Biochemist: The target is the bacterial ribonuclease VapC: MKKIALDTNVAIALLNGNSEIVTIIQSFDSIYLPITVCGELLYGAKNSAKSKTNLEFYRNFINACAILDTNAIVADEYSDIRLELKSKGNPIPENDIWIAALCRAYGIPLYTLDRHFANISNLNIFSLI

The starting design is a helical minibinder of 63 residues: MSEYALRRGRIRTLLAVQELKNQKPELSDEEWMEVERQAGRILDRAKSEEEFKAALKEFMAKQ

Structure prediction before any mutation:
Amino acid sequence: MKKIALDTNVAIALLNGNSEIVTIIQSFDSIYLPITVCGELLYGAKNSAKSKTNLEFYRNFINACAILDTNAIVADEYSDIRLELKSKGNPIPENDIWIAALCRAYGIPLYTLDRHFANISNLNIFSLI
Amino acid sequence: MSEYALRRGRIRTLLAVQELKNQKPELSDEEWMEVERQAGRILDRAKSEEEFKAALKEFMAKQ
Repeated sequence: MKKIALDTNVAIALLNGNSEIVTIIQSFDSIYLPITVCGELLYGAKNSAKSKTNLEFYRNFINACAILDTNAIVADEYSDIRLELKSKGNPIPENDIWIAALCRAYGIPLYTLDRHFANISNLNIFSLI
Repeated sequence: MSEYALRRGRIRTLLAVQELKNQKPELSDEEWMEVERQAGRILDRAKSEEEFKAALKEFMAKQ
């Protein structure tokens, strides 16, 4: 079973109909959303002051995905990643540390376009090539 | 269909509707909600992923 997790920017691009990302995502058997990505997607929909249909669209997408939620194992991964980044002097946004922790704890590759995830050891980042 | 196949079907439906929205931005929210409902019924009635993909493709081509 081919599994993939999305960061927020990839999820937004998918939902906006980016044809390359749509094609790639349709090749996977299971689409995962880290719980922090879900929060960012819902915030963006609510903050846009758009119609109920836009918020329903994002909720339906989230409900169709498998959710990676936090637990004690994820918290342990988060602490290791935070210490690694501190030691390297490579700060990243707090939510991105949680995204990495969720993906690493569950062993699911992360589809991201953000280069700063490359600074995290033992994180499987999806690549086309 | 399995849980995974249903989840893939829901995602495929959402992406197909979004692609149509990009092609036809003039339709109203109510019109898009109806398209989404009809596509959802296709998933609910399909007995296989192959049947669903074919029926969805035909439905979207008519919109």

What is the site like?

Structural biologist: It is mostly helical, with some strand and loop. VapC offers nonpolar side chains, including Leu14, Val22, Ile25, Ile31, Phe57 and Phe61, alongside polar ones such as Gln26, Asp29, Glu56 and Asn60. All structures and binding effects here are computed, and none has been tested by experiment.

Biochemist: Take the starting design as the parent, the best design so far. What does I11A do in its first helix?

Structural biologist: It is predicted to weaken binding. Alanine removes most of a branched nonpolar side chain, but neither parent nor variant is placed reliably on VapC, so I cannot name a lost contact.

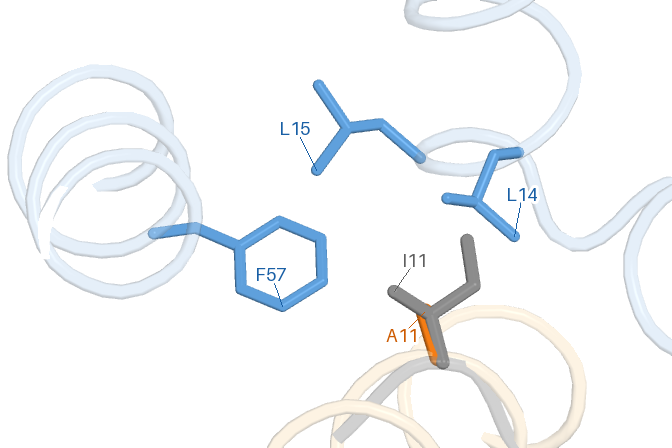
I11A near target Leu14, Leu15 and Phe57, with the parent overlaid on the variant's pose, the old side chain gray, the new one orange and target residues blue. Only one of the repeated predictions is pictured each time, with dashes for its possible hydrogen bonds; the text counts only contacts that most of the models share.

Biochemist: And N22E, farther along that helix?

Structural biologist: That is expected to hurt. A neutral amide becomes a negative charge, though what it faces is uncertain.

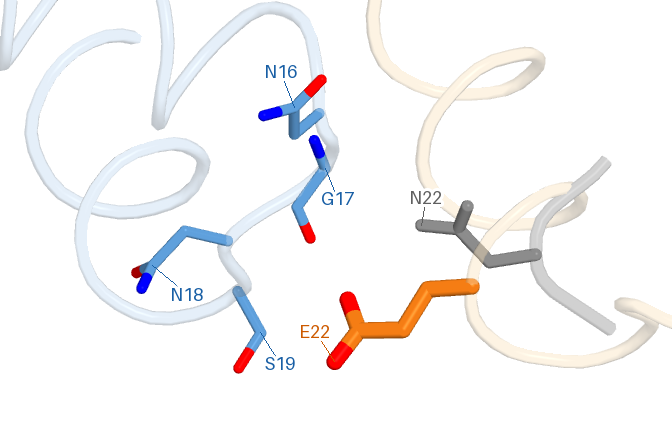
N22E with target Asn16, Gly17, Asn18 and Ser19.

Biochemist: What about L15G together with Q18D?

Structural biologist: The pair is predicted to diminish binding. Glycine and aspartate both suit a helix less well than the residues they replace, so the first helix may suffer, but their effects cannot be separated.

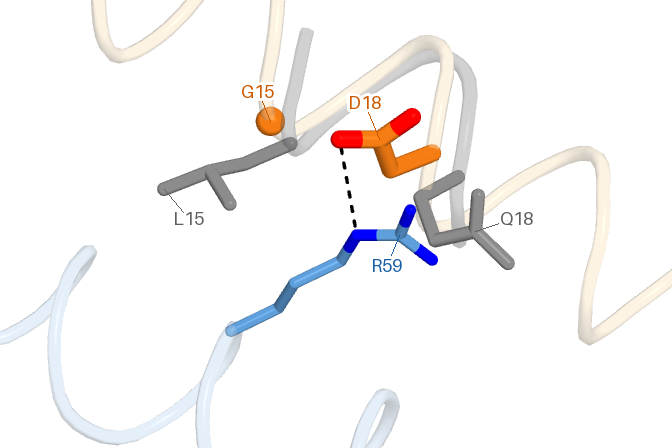
L15G and Q18D with target Arg59, the parent superimposed on the variant.

Biochemist: How does R8Y fare?

Structural biologist: This variant is predicted to bind worse. The first helix trades a flexible, positive side chain for an aromatic ring, with no dependable docking to show the consequences.

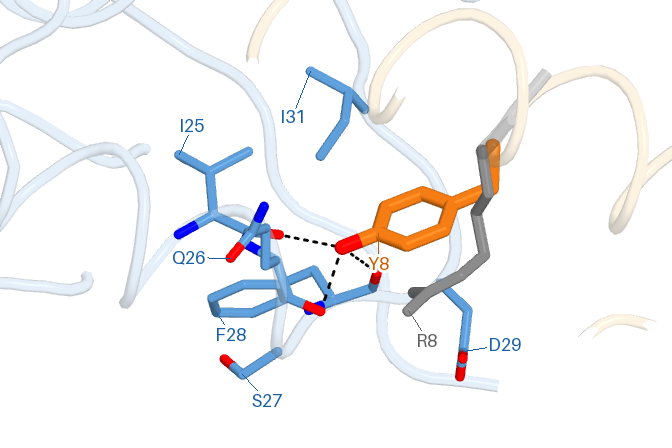
R8Y with target residues including Gln26, Phe28 and Asp29.

Biochemist: And Y4A, near the start of the helix?

Structural biologist: Predicted binding is about the same, so the parent stays. The tyrosine ring seems to contribute little in this background.

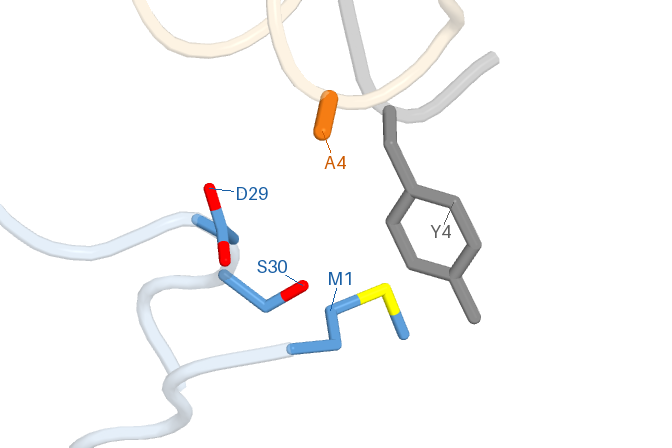
Y4A with target Met1, Asp29 and Ser30.

Biochemist: Suppose A5V in the first helix comes with A54K in the third?

Structural biologist: The predicted effect is roughly neutral. Added bulk and charge leave the binder's placement unresolved, and neither mutation is kept.

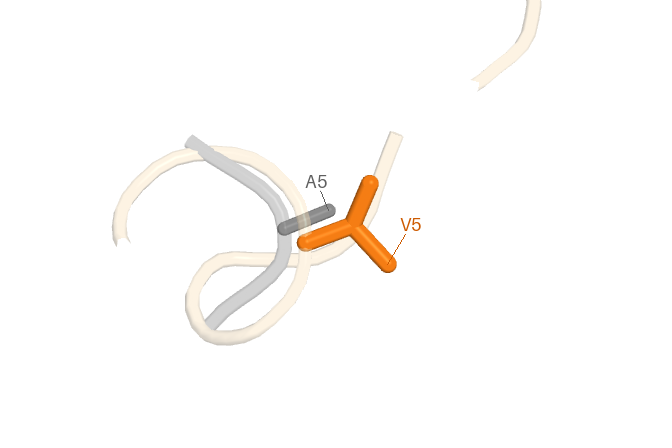
A5V, with no target residue near enough to draw.

Biochemist: What happens with R8G?

Structural biologist: It is expected to hurt. Since both tyrosine and glycine fall short here, I infer that something about arginine, perhaps its charge or reach, is useful.

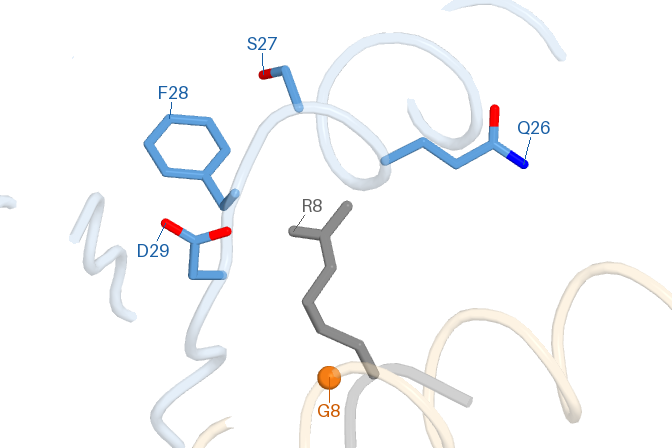
R8G with target Gln26, Ser27, Phe28 and Asp29.

Biochemist: And L15Y?

Structural biologist: The predicted effect is negative. Tyrosine brings both a ring and a polar hydroxyl, and the modeled complex is too uncertain to implicate either.

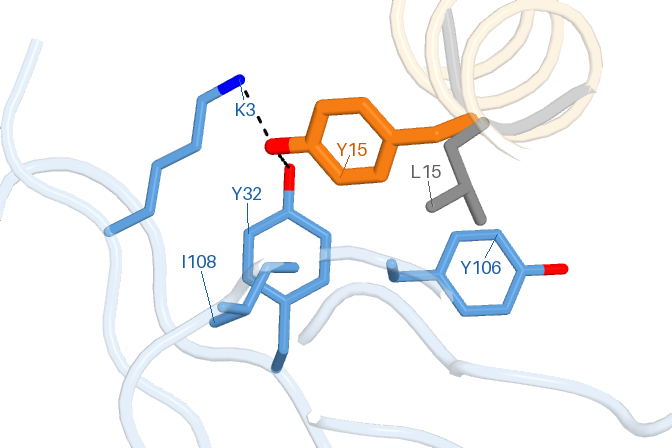
L15Y with target Lys3, Tyr32, Tyr106 and Ile108, the parent overlaid on the variant.

Biochemist: What does R7W do, also in the first helix?

Structural biologist: It is predicted to diminish binding. A bulky, rigid ring replaces a flexible charged chain, but no trustworthy contacts explain the result.

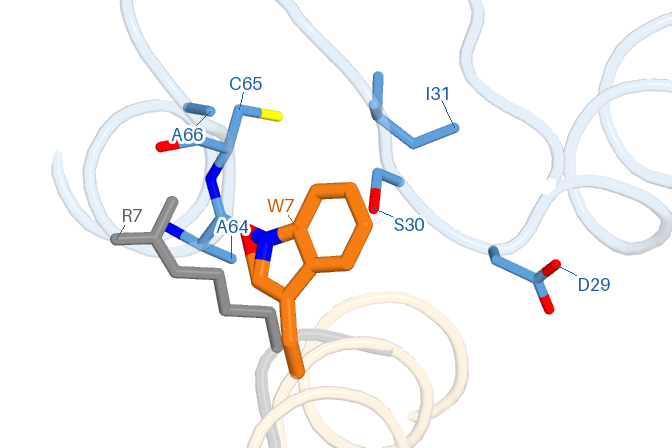
R7W with target residues including Ala64, Cys65 and Ala66.

Biochemist: How about combining R8Y with Q18H?

Structural biologist: That variant is predicted to bind worse, again without a settled orientation. R8Y is unfavorable alone, so this says little about histidine at binder position 18.

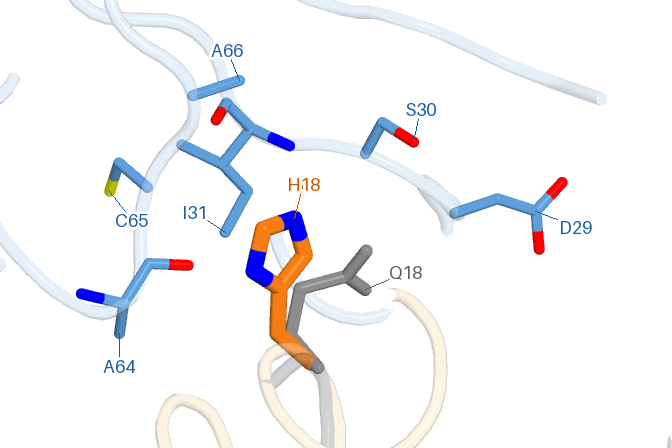
Q18H with target residues including Asp29, Ile31 and Cys65, the parent superimposed on the variant.

Biochemist: And R12T?

Structural biologist: Binding is expected to stay about level, and the mutation is not retained. This first-helix arginine appears more dispensable than the binder's Arg7 or Arg8, although the replacements differ.

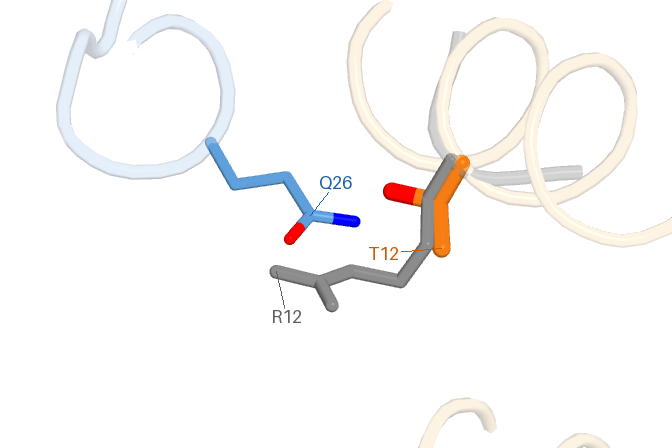
R12T beside target Gln26.

Biochemist: What about L14D in the binder?

Structural biologist: It is predicted to weaken binding. Aspartate is costly to bury where a leucine might sit comfortably, but without a reliable placement that is only a chemical inference.

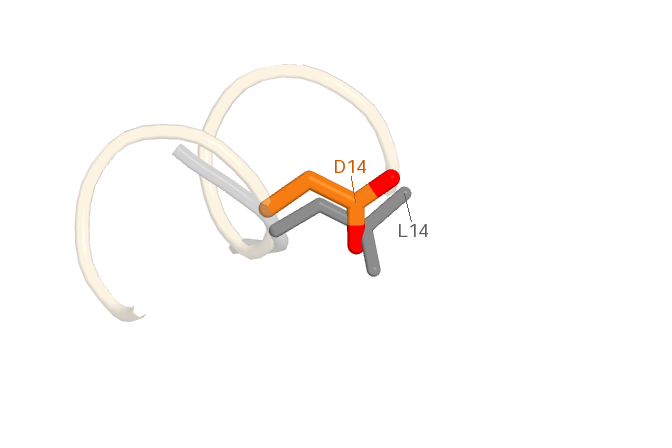
L14D with the parent overlaid on the variant and no target residue within drawing range.

Biochemist: What do Y4E and N22K do together?

Structural biologist: They are predicted to boost binding greatly, and this variant becomes the parent. The previously uncertain binder now has a defined position. At opposite ends of its first helix, Glu4 hydrogen-bonds to target Ser30, and Lys22 to the backbone of target Asn16. These polar contacts may help align the helix, but neither mutation appears alone, so neither gets individual credit.

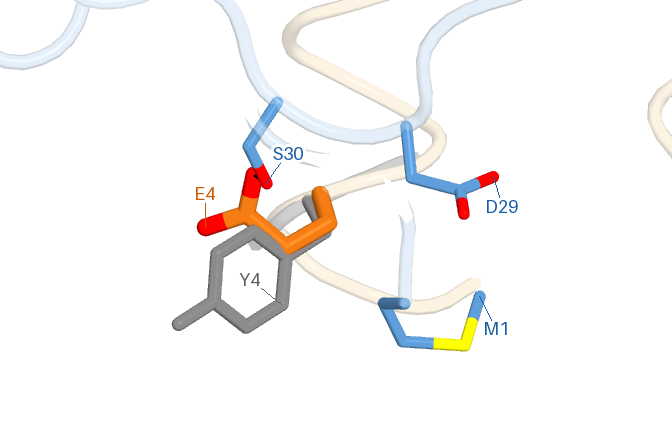
Y4E with target Met1, Asp29 and Ser30.

Biochemist: On that parent, what does I11M do?

Structural biologist: It is predicted to strengthen binding by a large margin, and it carries forward. Binder Ile11 rests against target Ile31 and Ala64; methionine keeps both and also reaches Phe61. Its longer, unbranched chain probably fits deeper into this nonpolar patch, which alanine could scarcely fill.

Other contacts shift too. Binder Arg7 now meets target Cys65, and binder Arg10 lies against target Asn63 and hydrogen-bonds to its backbone. Meanwhile, binder Leu15 loses contact with target Leu14, and binder Gln18 with target Phe57, suggesting that the helix settles differently.

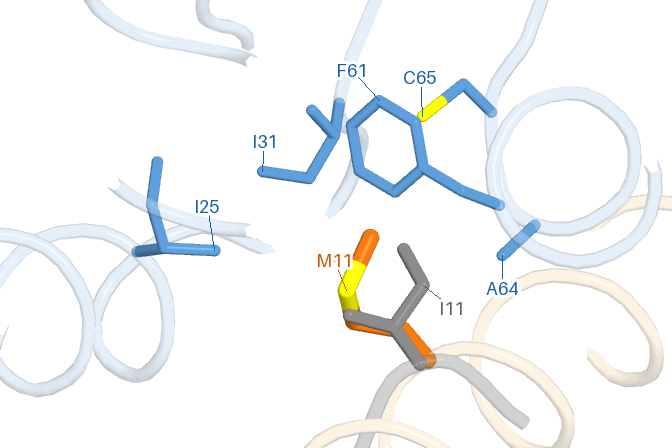
I11M with target Ile25, Ile31, Phe61, Ala64 and Cys65.

Biochemist: And M33L, in the second helix?

Structural biologist: That is expected to help, and it joins the parent. Binder Met33 touches target Glu56 and Phe57, while leucine holds those contacts and adds Thr53. A branched side chain may cover this stretch of target helix more snugly. Whether methionine suits a position evidently depends on the local shape.

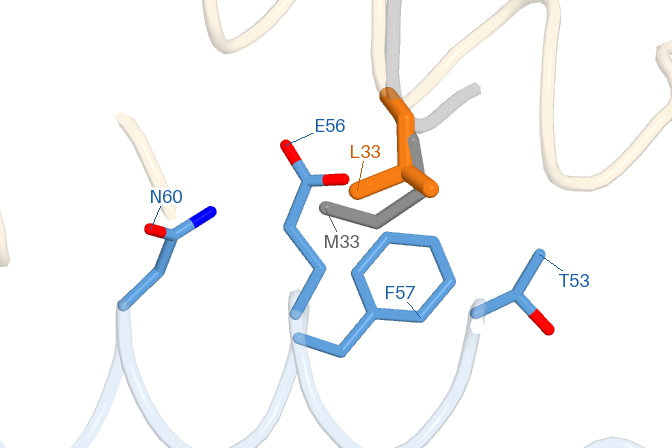
M33L with target Thr53, Glu56, Phe57 and Asn60.

Biochemist: What about L15F in the first helix with W32L in the second?

Structural biologist: This variant is predicted to bind better, and both mutations stay. Binder Leu15 contacts target Val22 and Gln26, whereas phenylalanine also spans Leu14 and Ile25. At binder position 32, leucine sits against target Phe57 as tryptophan does. A hydrogen bond from binder Lys22 to the backbone of target Gly17 is lost.

Broader nonpolar coverage by Phe15 is a plausible explanation, but W32L may contribute. The contrast with L15Y could reflect tyrosine's hydroxyl, though that variant also has a different parent.

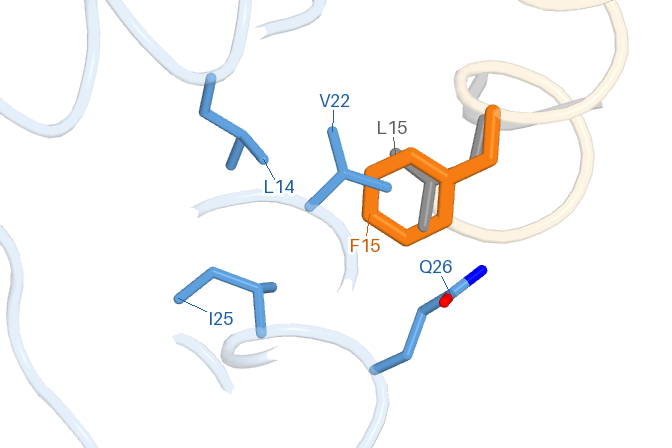
L15F with target Leu14, Val22, Ile25 and Gln26.

Biochemist: Which design comes out best overall?

Structural biologist: The one carrying Y4E, I11M, L15F, N22K, W32L and M33L. It has a confidently modeled interface and is predicted to bind far better than the start.

Its sequence is: MSEEALRRGRMRTLFAVQELKKQKPELSDEELLEVERQAGRILDRAKSEEEFKAALKEFMAKQ

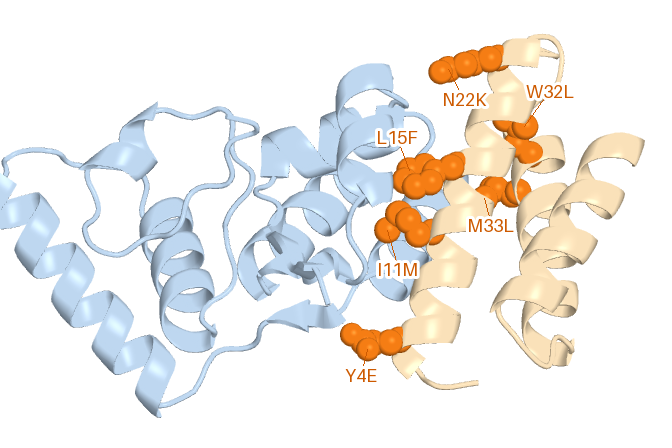
The final complex, with VapC pale blue, the binder pale orange and side chains that differ from the start as orange spheres.

Biochemist: So what does VapC want from a binder?

Structural biologist: The predictions favor a nonpolar face spread over two helices. On the first, flexible Met11 reaches target Ile31, Phe61 and Ala64, binder Leu14 also meets Phe61, and aromatic Phe15 covers the patch around target Val22 and Ile25. On the second, leucines at 32 and 33 lie against target Phe57.

Polar side chains complete the interface. Binder Arg7 lies along target Ala64 to Ala66, and binder Arg8 against target Asp29. Binder Arg10 hydrogen-bonds to the target backbone at Asn63, and binder Gln18 does so at Leu14 and Leu15. From the second helix, Asp29 touches target Thr53 and Phe57, Glu36 hydrogen-bonds to target Asn60, and Arg37 forms a salt bridge with target Glu56, though no variant probes these second-helix residues. Binder Glu4 and Lys22 are favored as a pair, even though neither is among the final contacts.

As for what to avoid, the evidence comes from uncertain poses, but the predictions favor keeping the binder's Arg7 and Arg8 and steering clear of alanine at 11, aspartate at 14, tyrosine at 15, glutamate at 22, and glycine at 15 paired with aspartate at 18.